User: The target is an antibiotic biosynthesis monooxygenase from Bacteroidota.

Target sequence: MLVRIVKLTFKTEHIHEFEGIFEASNELISNFEGCISVDLLQDIANPNVFFTYSHWQSEDHLNAYRNSKVFKTIWGKTKILFSDKPEAWSLQKRH

Starting minibinder: ESEAEEAIEAFLNMGRRPPEVSEEAVEKFERFLERGEEGEFSEEEREAEKKLLAALIMLAIIMAP

This is the structural model for those sequences.
């Protein structure tokens, strides 16, 4: 089982848009093969900082999209929402 | 069957397929994204497009390099 955590720092003017994007995406992402769960967390002290916290059956389910032409196009457009580079961790549950 | 429904179905199939997405599916997604901004779609198709775009964005974020 893969745990994926991504730290995102948004420009203030894009926070509302981003939350809307998460709400709109949830059904399709939950039906994506290998998806166990996806949660959105916000830093209480720094409201521009969010974390995606997701569980997947394996990394293989994600790599198909990452290697696609669609991903390259979408990622290029998505990066404009952030004020800092995203940070990401692929984690193994130990306990 | 609308283009939006086909695009959603193709997106969901990406999770079930080998690592490579077909070139035809990519072209359909790109045309759908480009044409949706020009107002060539019905209101139902626009809602489906918004959900699909949102899902692609969130998946890209989850996959952040």
């Amino acid at each position: 089982m893969l745990v994926r955590i991504v730290k995102l720092t948004f420009k203030t003017e894009h926070i509302h848009e981003f939350e809307g994007i998460f709400e709109a995406s949830n059904e399709l992402i939950s039906n994506f093969e290998g998806c166990i769960s996806v949660d959105l967390l916000q830093d209480i002290a720094n409201p521009n900082v969010f974390f995606t916290y997701s569980h997947w059956q394996s990394e293989d389910h994600l790599n198909a999209y990452r290697n696609s032409k669609v991903f390259k196009t979408i990622w290029g457009k998505t990066k404009i929402l952030f004020s800092d580079k995203p940070e990401a961790w692929s984690l193994q549950k130990r306990h | 069957e609308s283009e939006a429904e086909e695009a959603i179905e193709a997106f969901l199939n990406m999770g079930r397929r080998p690592p490579e997405v077909s070139e035809e599916a990519v072209e359909k997604f790109e045309r759908f994204l480009e044409r949706g901004e020009e107002g060539e779609f019905s209101e139902e198709e626009r809602e489906a497009e918004k959900k699909l775009l949102a899902a692609l964005i969130m998946l890209a974020i989850i996959m952040a390099p």

All structures and binding outcomes here are computed predictions, not measurements.

What does I62K do to the binder?

Advisor: Binder Ile62 sits against target Val38 and Trp56, with a backbone hydrogen bond to Arg4. With lysine, predicted affinity falls sharply, and the model finds no reliable pose. Burying a charge among nonpolar side chains is the likely cost. The starting sequence remains the working design.

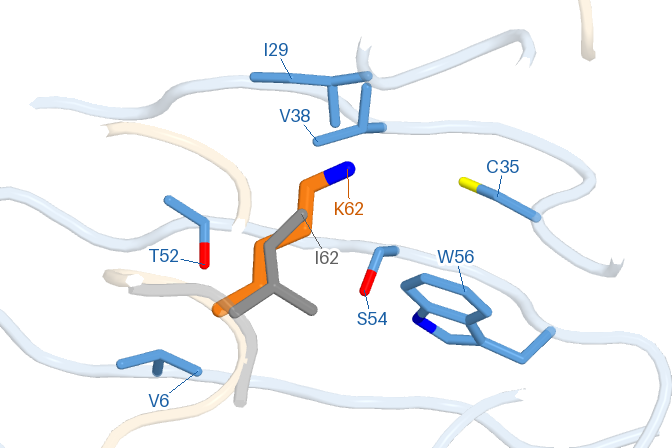
I62K near target Val38 and Trp56, with the old side chain gray, the new one orange and target residues blue. Throughout, dashed lines are the polar contacts of just the one model drawn; the text counts only contacts that most of the models share.

User: What about K51F?

Advisor: Lys51, on the binder's third helix, only grazes target Ala24, Glu27 and Leu28. The design ranks lower and is dropped. Its placement is uncertain, but lysine may suit the nearby glutamate better than an aromatic ring does.

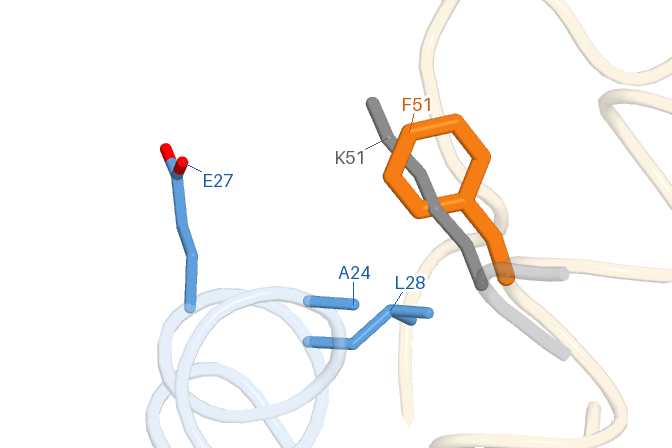
K51F beside target Ala24, Glu27 and Leu28.

User: How does V26E/L59E/A60I fare?

Advisor: Binder Val26 touches target Val70, Leu59 nestles among target Ile29, Phe32, Trp56 and Tyr65, and Ala60 meets target Phe71. This design is much less likely to bind, by the model. No dependable pose emerges. Glutamate in the greasy site at 59 is a plausible cause, though the substitutions are not separated.

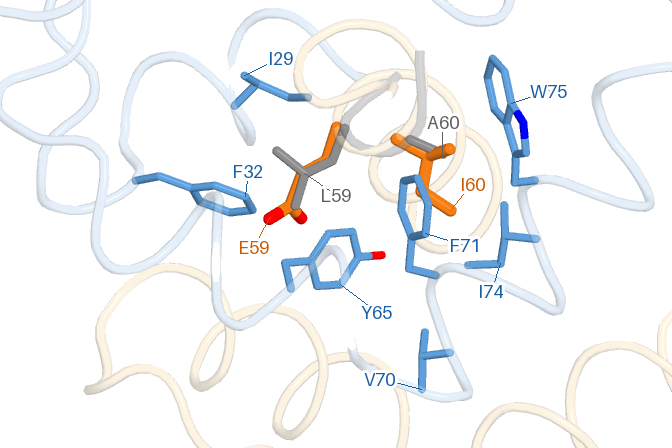
A60I and L59E among target Ile29, Phe32, Tyr65 and Phe71.

User: And A55I/I61Y/M63Y?

Advisor: Binder Ala55 lies against target Leu28 and Ile29, Ile61 against target Leu8, Phe18, Thr78 and Phe82, and Met63 against target Leu62 and Arg66. The result is a far poorer predicted binder, with no trustworthy placement. Every substitution adds bulk, so the third helix may no longer fit.

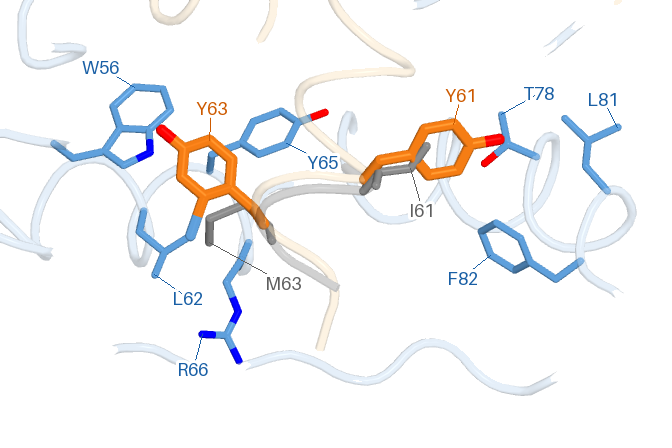
I61Y and M63Y with target Leu62, Arg66, Thr78 and Phe82.

User: What happens with M14Y/P19A/E30L?

Advisor: Met14, on the binder's first helix, touches target Phe32 and Tyr65, while binder Pro19 and Glu30 make no lasting contact. Predicted affinity is about unchanged, so the working design stays. Tyr14 adds target Ser68, Leu30 reaches target Thr73, and binder Pro18 meets target Ala64. Extra contacts alone evidently guarantee no gain.

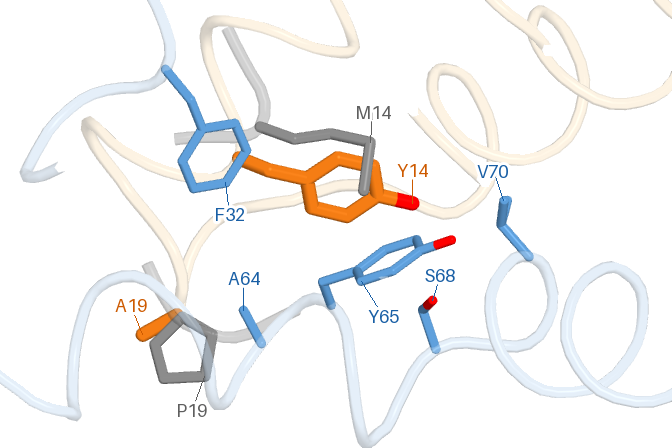
M14Y and P19A, with target Phe32, Tyr65 and Ser68.

User: What about M14W/A55V/I57Q?

Advisor: Binder Met14 contacts target Phe32 and Tyr65, Ala55 target Leu28 and Ile29, and Ile57 target Ile21, Ile74 and Thr78. The design ranks about level and is not kept. Trp14 retains only Phe32, Val55 trades Ile29 for target Ser25, and Gln57 hydrogen-bonds to Thr78. Binder Ala54 and Ile61 lose some packing, so gains and losses may cancel.

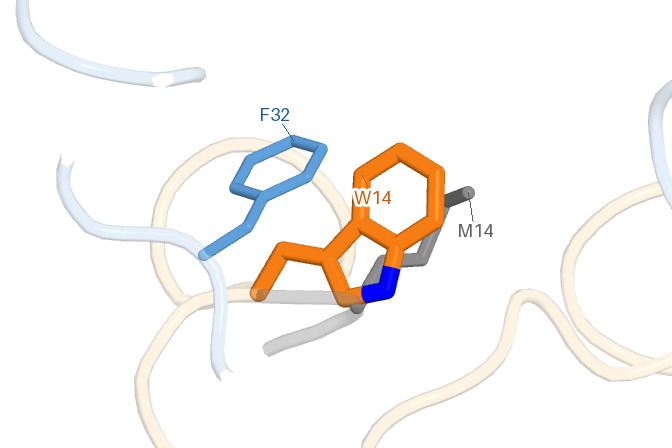
M14W beside target Phe32, with the old binder laid onto the new pose.

User: How about G15W/A55H/L56Y?

Advisor: Binder Gly15 skims target Phe32, Glu33 and His61, and Ala55 faces target Leu28 and Ile29. Binder Leu56 rests on target Tyr65, Val70 and Ile74, its backbone hydrogen-bonded to Tyr65. Predicted affinity falls steeply. The model cannot settle on a pose, perhaps because the new rings crowd the interface.

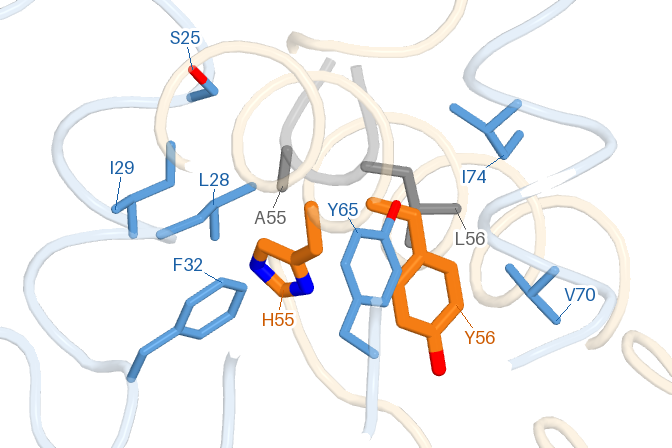
L56Y and A55H near target Leu28, Ile29, Tyr65 and Ile74.

User: What does M14Y/P19G/F29L do?

Advisor: Binder Met14 lies on target Phe32 and Tyr65, loop residue Pro19 has no stable contact, and Phe29, on the second helix, brushes target Val70. This is a far better predicted binder and becomes the working design.

Tyr14 spans target Phe32, Ala64, Tyr65 and Ser68, while Gly19 and Leu29 make no lasting contact. In the binder's loop, Arg17 gains a salt bridge to target Asp60, Pro18 meets the same aspartate, and Val21 reaches target Ala64. Tyrosine brings no net gain alongside P19A/E30L, so Gly19 or Leu29 may let the loop settle against the target, though no substitution can take sole credit.

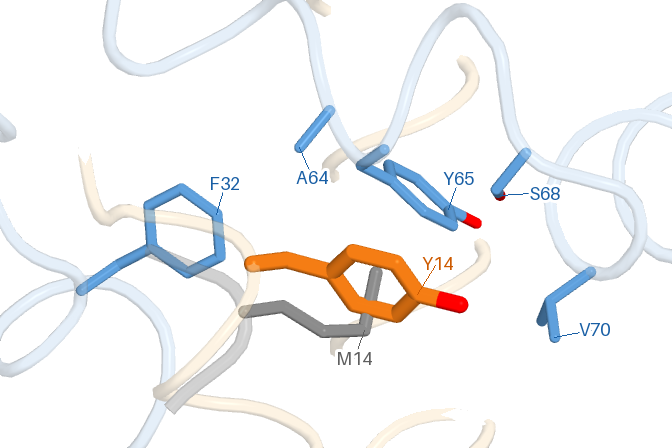
M14Y among target Phe32, Ala64, Tyr65 and Ser68.

User: From there, what about Y14W/R17H/L56W?

Advisor: Binder Tyr14 covers that patch around target Phe32, Arg17 engages target Asp60 and His61, and Leu56 touches target Tyr65, Val70 and Ile74. The design ranks far lower. Trp14 swaps target Ala64 for Val70, His17 holds no steady contact, and binder Gly15 loses its backbone hydrogen bond to His61. Trp56 keeps leucine's partners. A loosened loop or strain at 56 could be responsible.

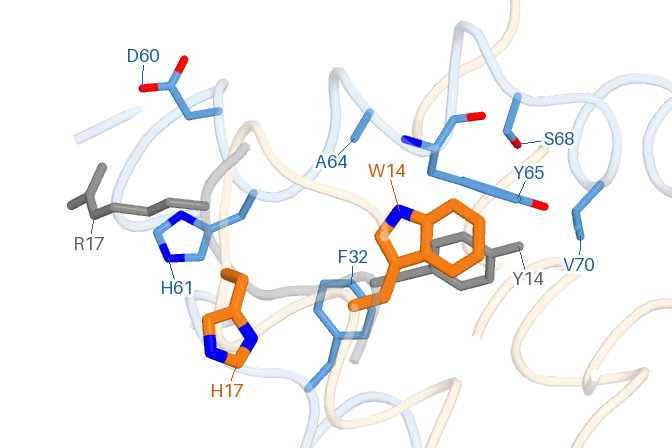
Y14W and R17H with target Phe32, Asp60, His61 and Tyr65.

User: And L59F alone?

Advisor: Binder Leu59 is surrounded by target Ile29, Phe32, Trp56 and Tyr65. Predicted affinity falls, so leucine stays. Phenylalanine keeps those neighbors and adds target Leu62, while binder Arg17 loses its salt bridge. The site probably selects for shape as well as hydrophobicity.

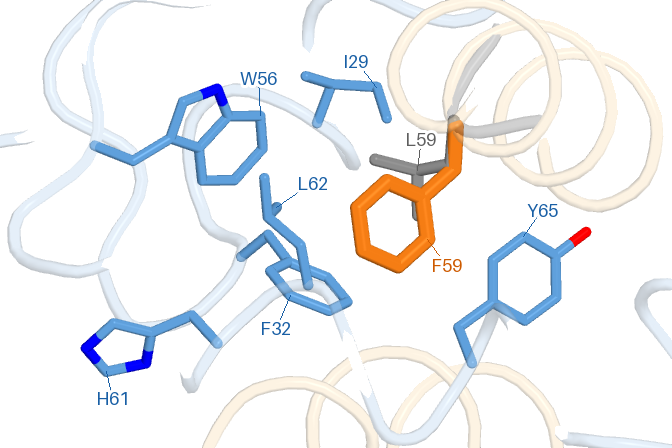
L59F among target Ile29, Phe32, Trp56, Leu62 and Tyr65.

User: How does L59I/I62L/M63A compare?

Advisor: Binder Leu59 fills that same site, Ile62 touches target Val38 and Trp56, and Met63 lies along target Leu62, Tyr65 and Arg66. The design is less likely to bind, by the model, and is set aside. Ile59 loses Trp56, binder Leu62 adds target Thr52, and Ala63 gives up packing on Tyr65 and Arg66. The binder's Arg17 salt bridge also goes. This design alone cannot show which change matters.

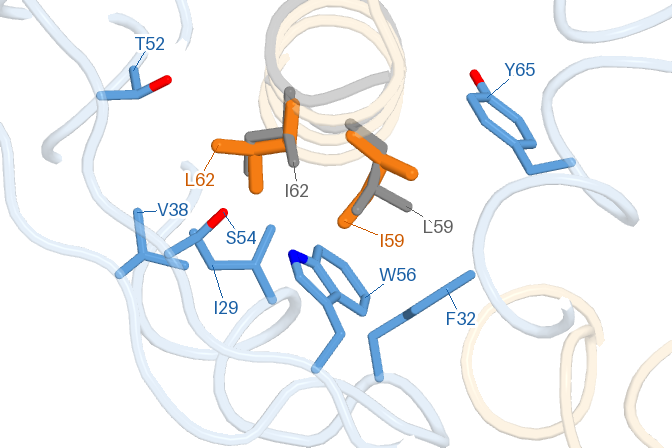
I62L and L59I near target Phe32, Val38, Thr52 and Trp56.

User: What about A55N?

Advisor: In the working design, Ala55 touches target Leu28. Asparagine makes a poorer predicted binder, despite adding target Ser25 and a hydrogen bond to the backbone of target Ile29. That bond may not repay the cost of stripping water from the amide.

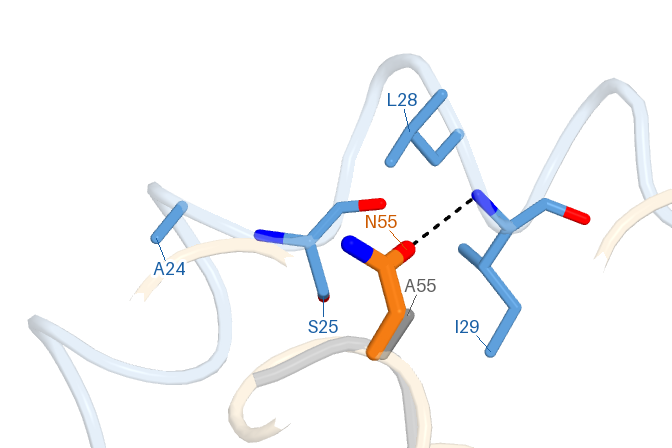
A55N beside target Ser25, Leu28 and Ile29.

User: What does M63A do by itself?

Advisor: Binder Met63 runs along target Leu62, Tyr65 and Arg66. The ranking hardly moves, and methionine stays. Ala63 sheds that packing but forms a backbone hydrogen bond to Arg66, and nearby binder residues gain contacts that may compensate. The salt bridge from binder Arg17 disappears here too, suggesting it is not essential.

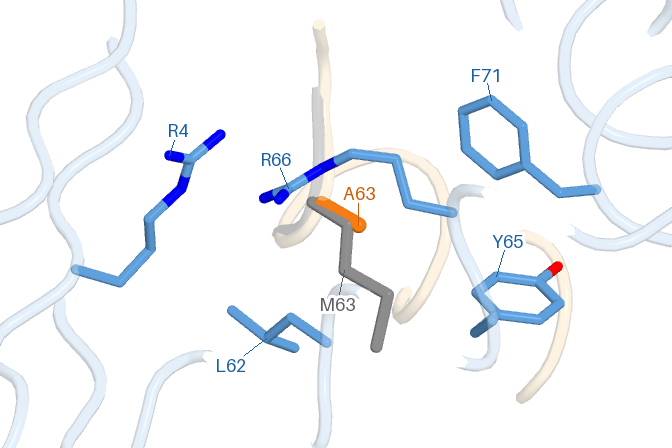
M63A with target Leu62, Tyr65 and Arg66.

User: And E37Y/L56Y/I57A?

Advisor: Glu37, on the binder's second helix, forms a salt bridge with target Lys77. Binder Leu56 touches target Tyr65, Val70 and Ile74, and Ile57 meets target Ile21 and Thr78. Predicted affinity falls a long way. The salt bridge vanishes, Tyr56 keeps its packing but loses the backbone hydrogen bond to Tyr65, and Ala57 scarcely reaches the target. Any of these losses could contribute.

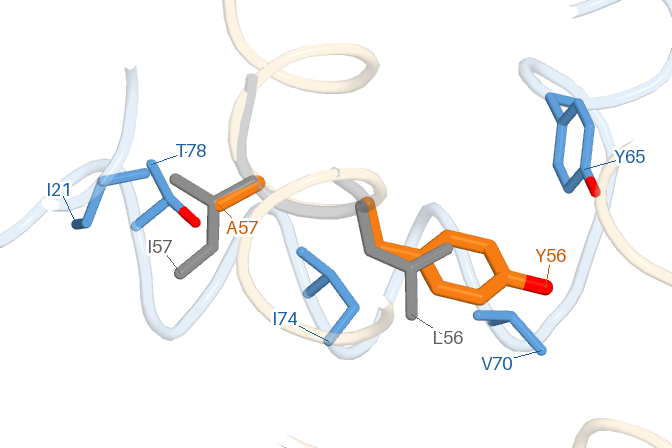
L56Y and I57A near target Ile21, Tyr65, Ile74 and Thr78.

User: How does L56V fare?

Advisor: Binder Leu56 stretches across target Tyr65, Val70 and Ile74. The valine design ranks lower. It keeps the backbone hydrogen bond to Tyr65 but packs only against Ile74, and the binder's loop loses contacts with target Asp60 and Ala64. Valine seems too short, and since the designs with aromatics here also rank lower, leucine may be about the size this site accepts.

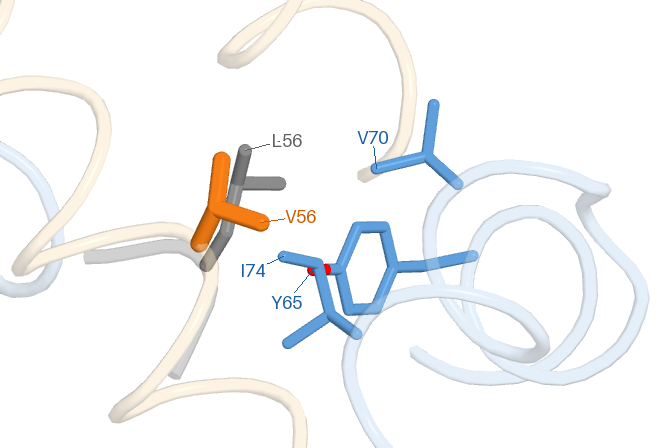
L56V beside target Tyr65, Val70 and Ile74.

User: What happens with A54L?

Advisor: Binder Ala54 sits close to target Ile21, Ala24 and Ser25. With leucine, the design is less likely to bind, by the model. Only the Ile21 contact survives at this position, which suggests a longer side chain cannot tuck against this target helix.

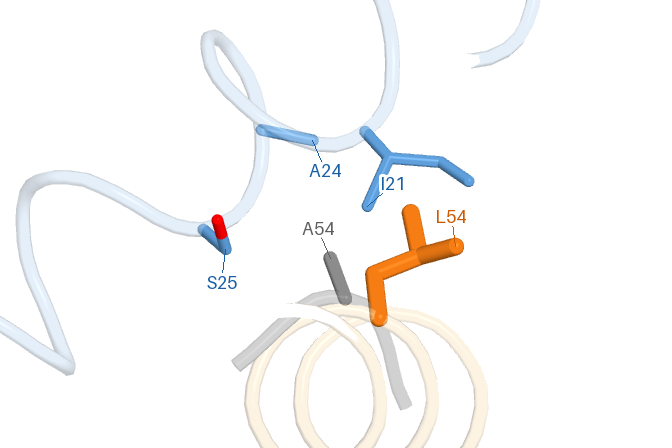
A54L facing target Ile21, Ala24 and Ser25.

User: What about I62L by itself?

Advisor: Binder Ile62 contacts target Val38 and Trp56, with its backbone hydrogen-bonded to target Arg4. Predicted affinity rises, and this becomes the working design. Leucine preserves those interactions and reaches target Thr52. Binder Met63 gains target Phe32 and a backbone hydrogen bond to Arg66, although binder Leu59 loses Trp56.

Branching farther from the backbone probably suits this pocket on the target's sheet. With M63A about neutral alone, L59I now looks like the liability in L59I/I62L/M63A, though effects need not add.

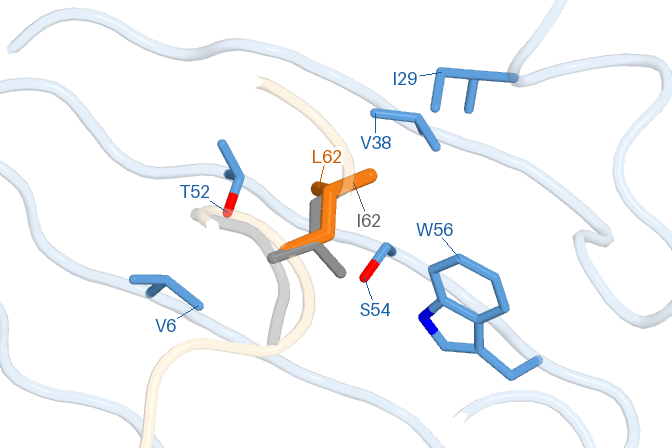
I62L among target Val38, Thr52 and Trp56.

User: Which design ranks highest overall, and what does this target want?

Advisor: The highest-ranked design carries M14Y/P19G/F29L/I62L and is a far better predicted binder than the start, with a confidently modelled interface.

Its sequence: ESEAEEAIEAFLNYGRRPGEVSEEAVEKLERFLERGEEGEFSEEEREAEKKLLAALIMLAILMAP

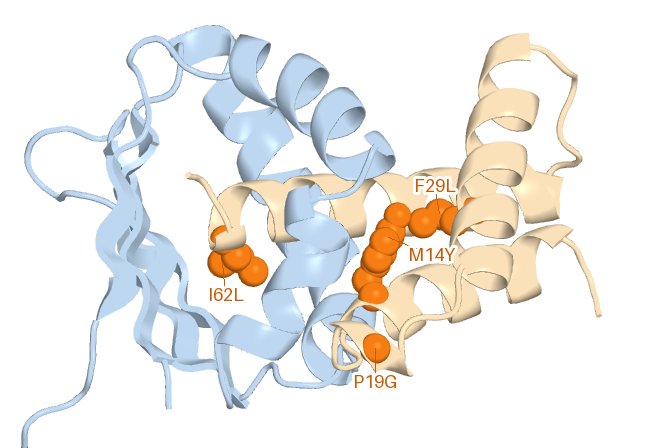
The whole final complex, with the target pale blue, the binder pale orange and side chains that differ from the start as orange spheres.

The predictions favor a closely fitted, nonpolar third helix as the core of the interface. Leucine is preferred at binder 56, against target Tyr65, Val70 and Ile74; at 59, against target Ile29, Phe32 and Tyr65; and at 62, against target Val38, Thr52 and Trp56. Binder Ile57, Met58 and Ile61 extend this face, though Met58 is never varied, and backbone hydrogen bonds reach target Arg4, Tyr65 and Arg66. Alanine suits binder 54 and 55, with valine tolerated at 55 in one combination, while 63 accepts methionine or alanine.

Beside this core, they favor binder Tyr14, Gly19 and Leu29 as a set, with the tyrosine on target Phe32 and Tyr65 and the following loop against target Asp60, His61 and Ala64. Binder Lys51, which pairs with target Glu27, is preferred to phenylalanine.

They disfavor lysine at binder 62, leucine at 54, asparagine at 55, valine at 56 and phenylalanine at 59. On the weaker evidence of combined substitutions, they also argue against a charge at 59, aromatic rings at 56 and enlarging several third-helix side chains at once.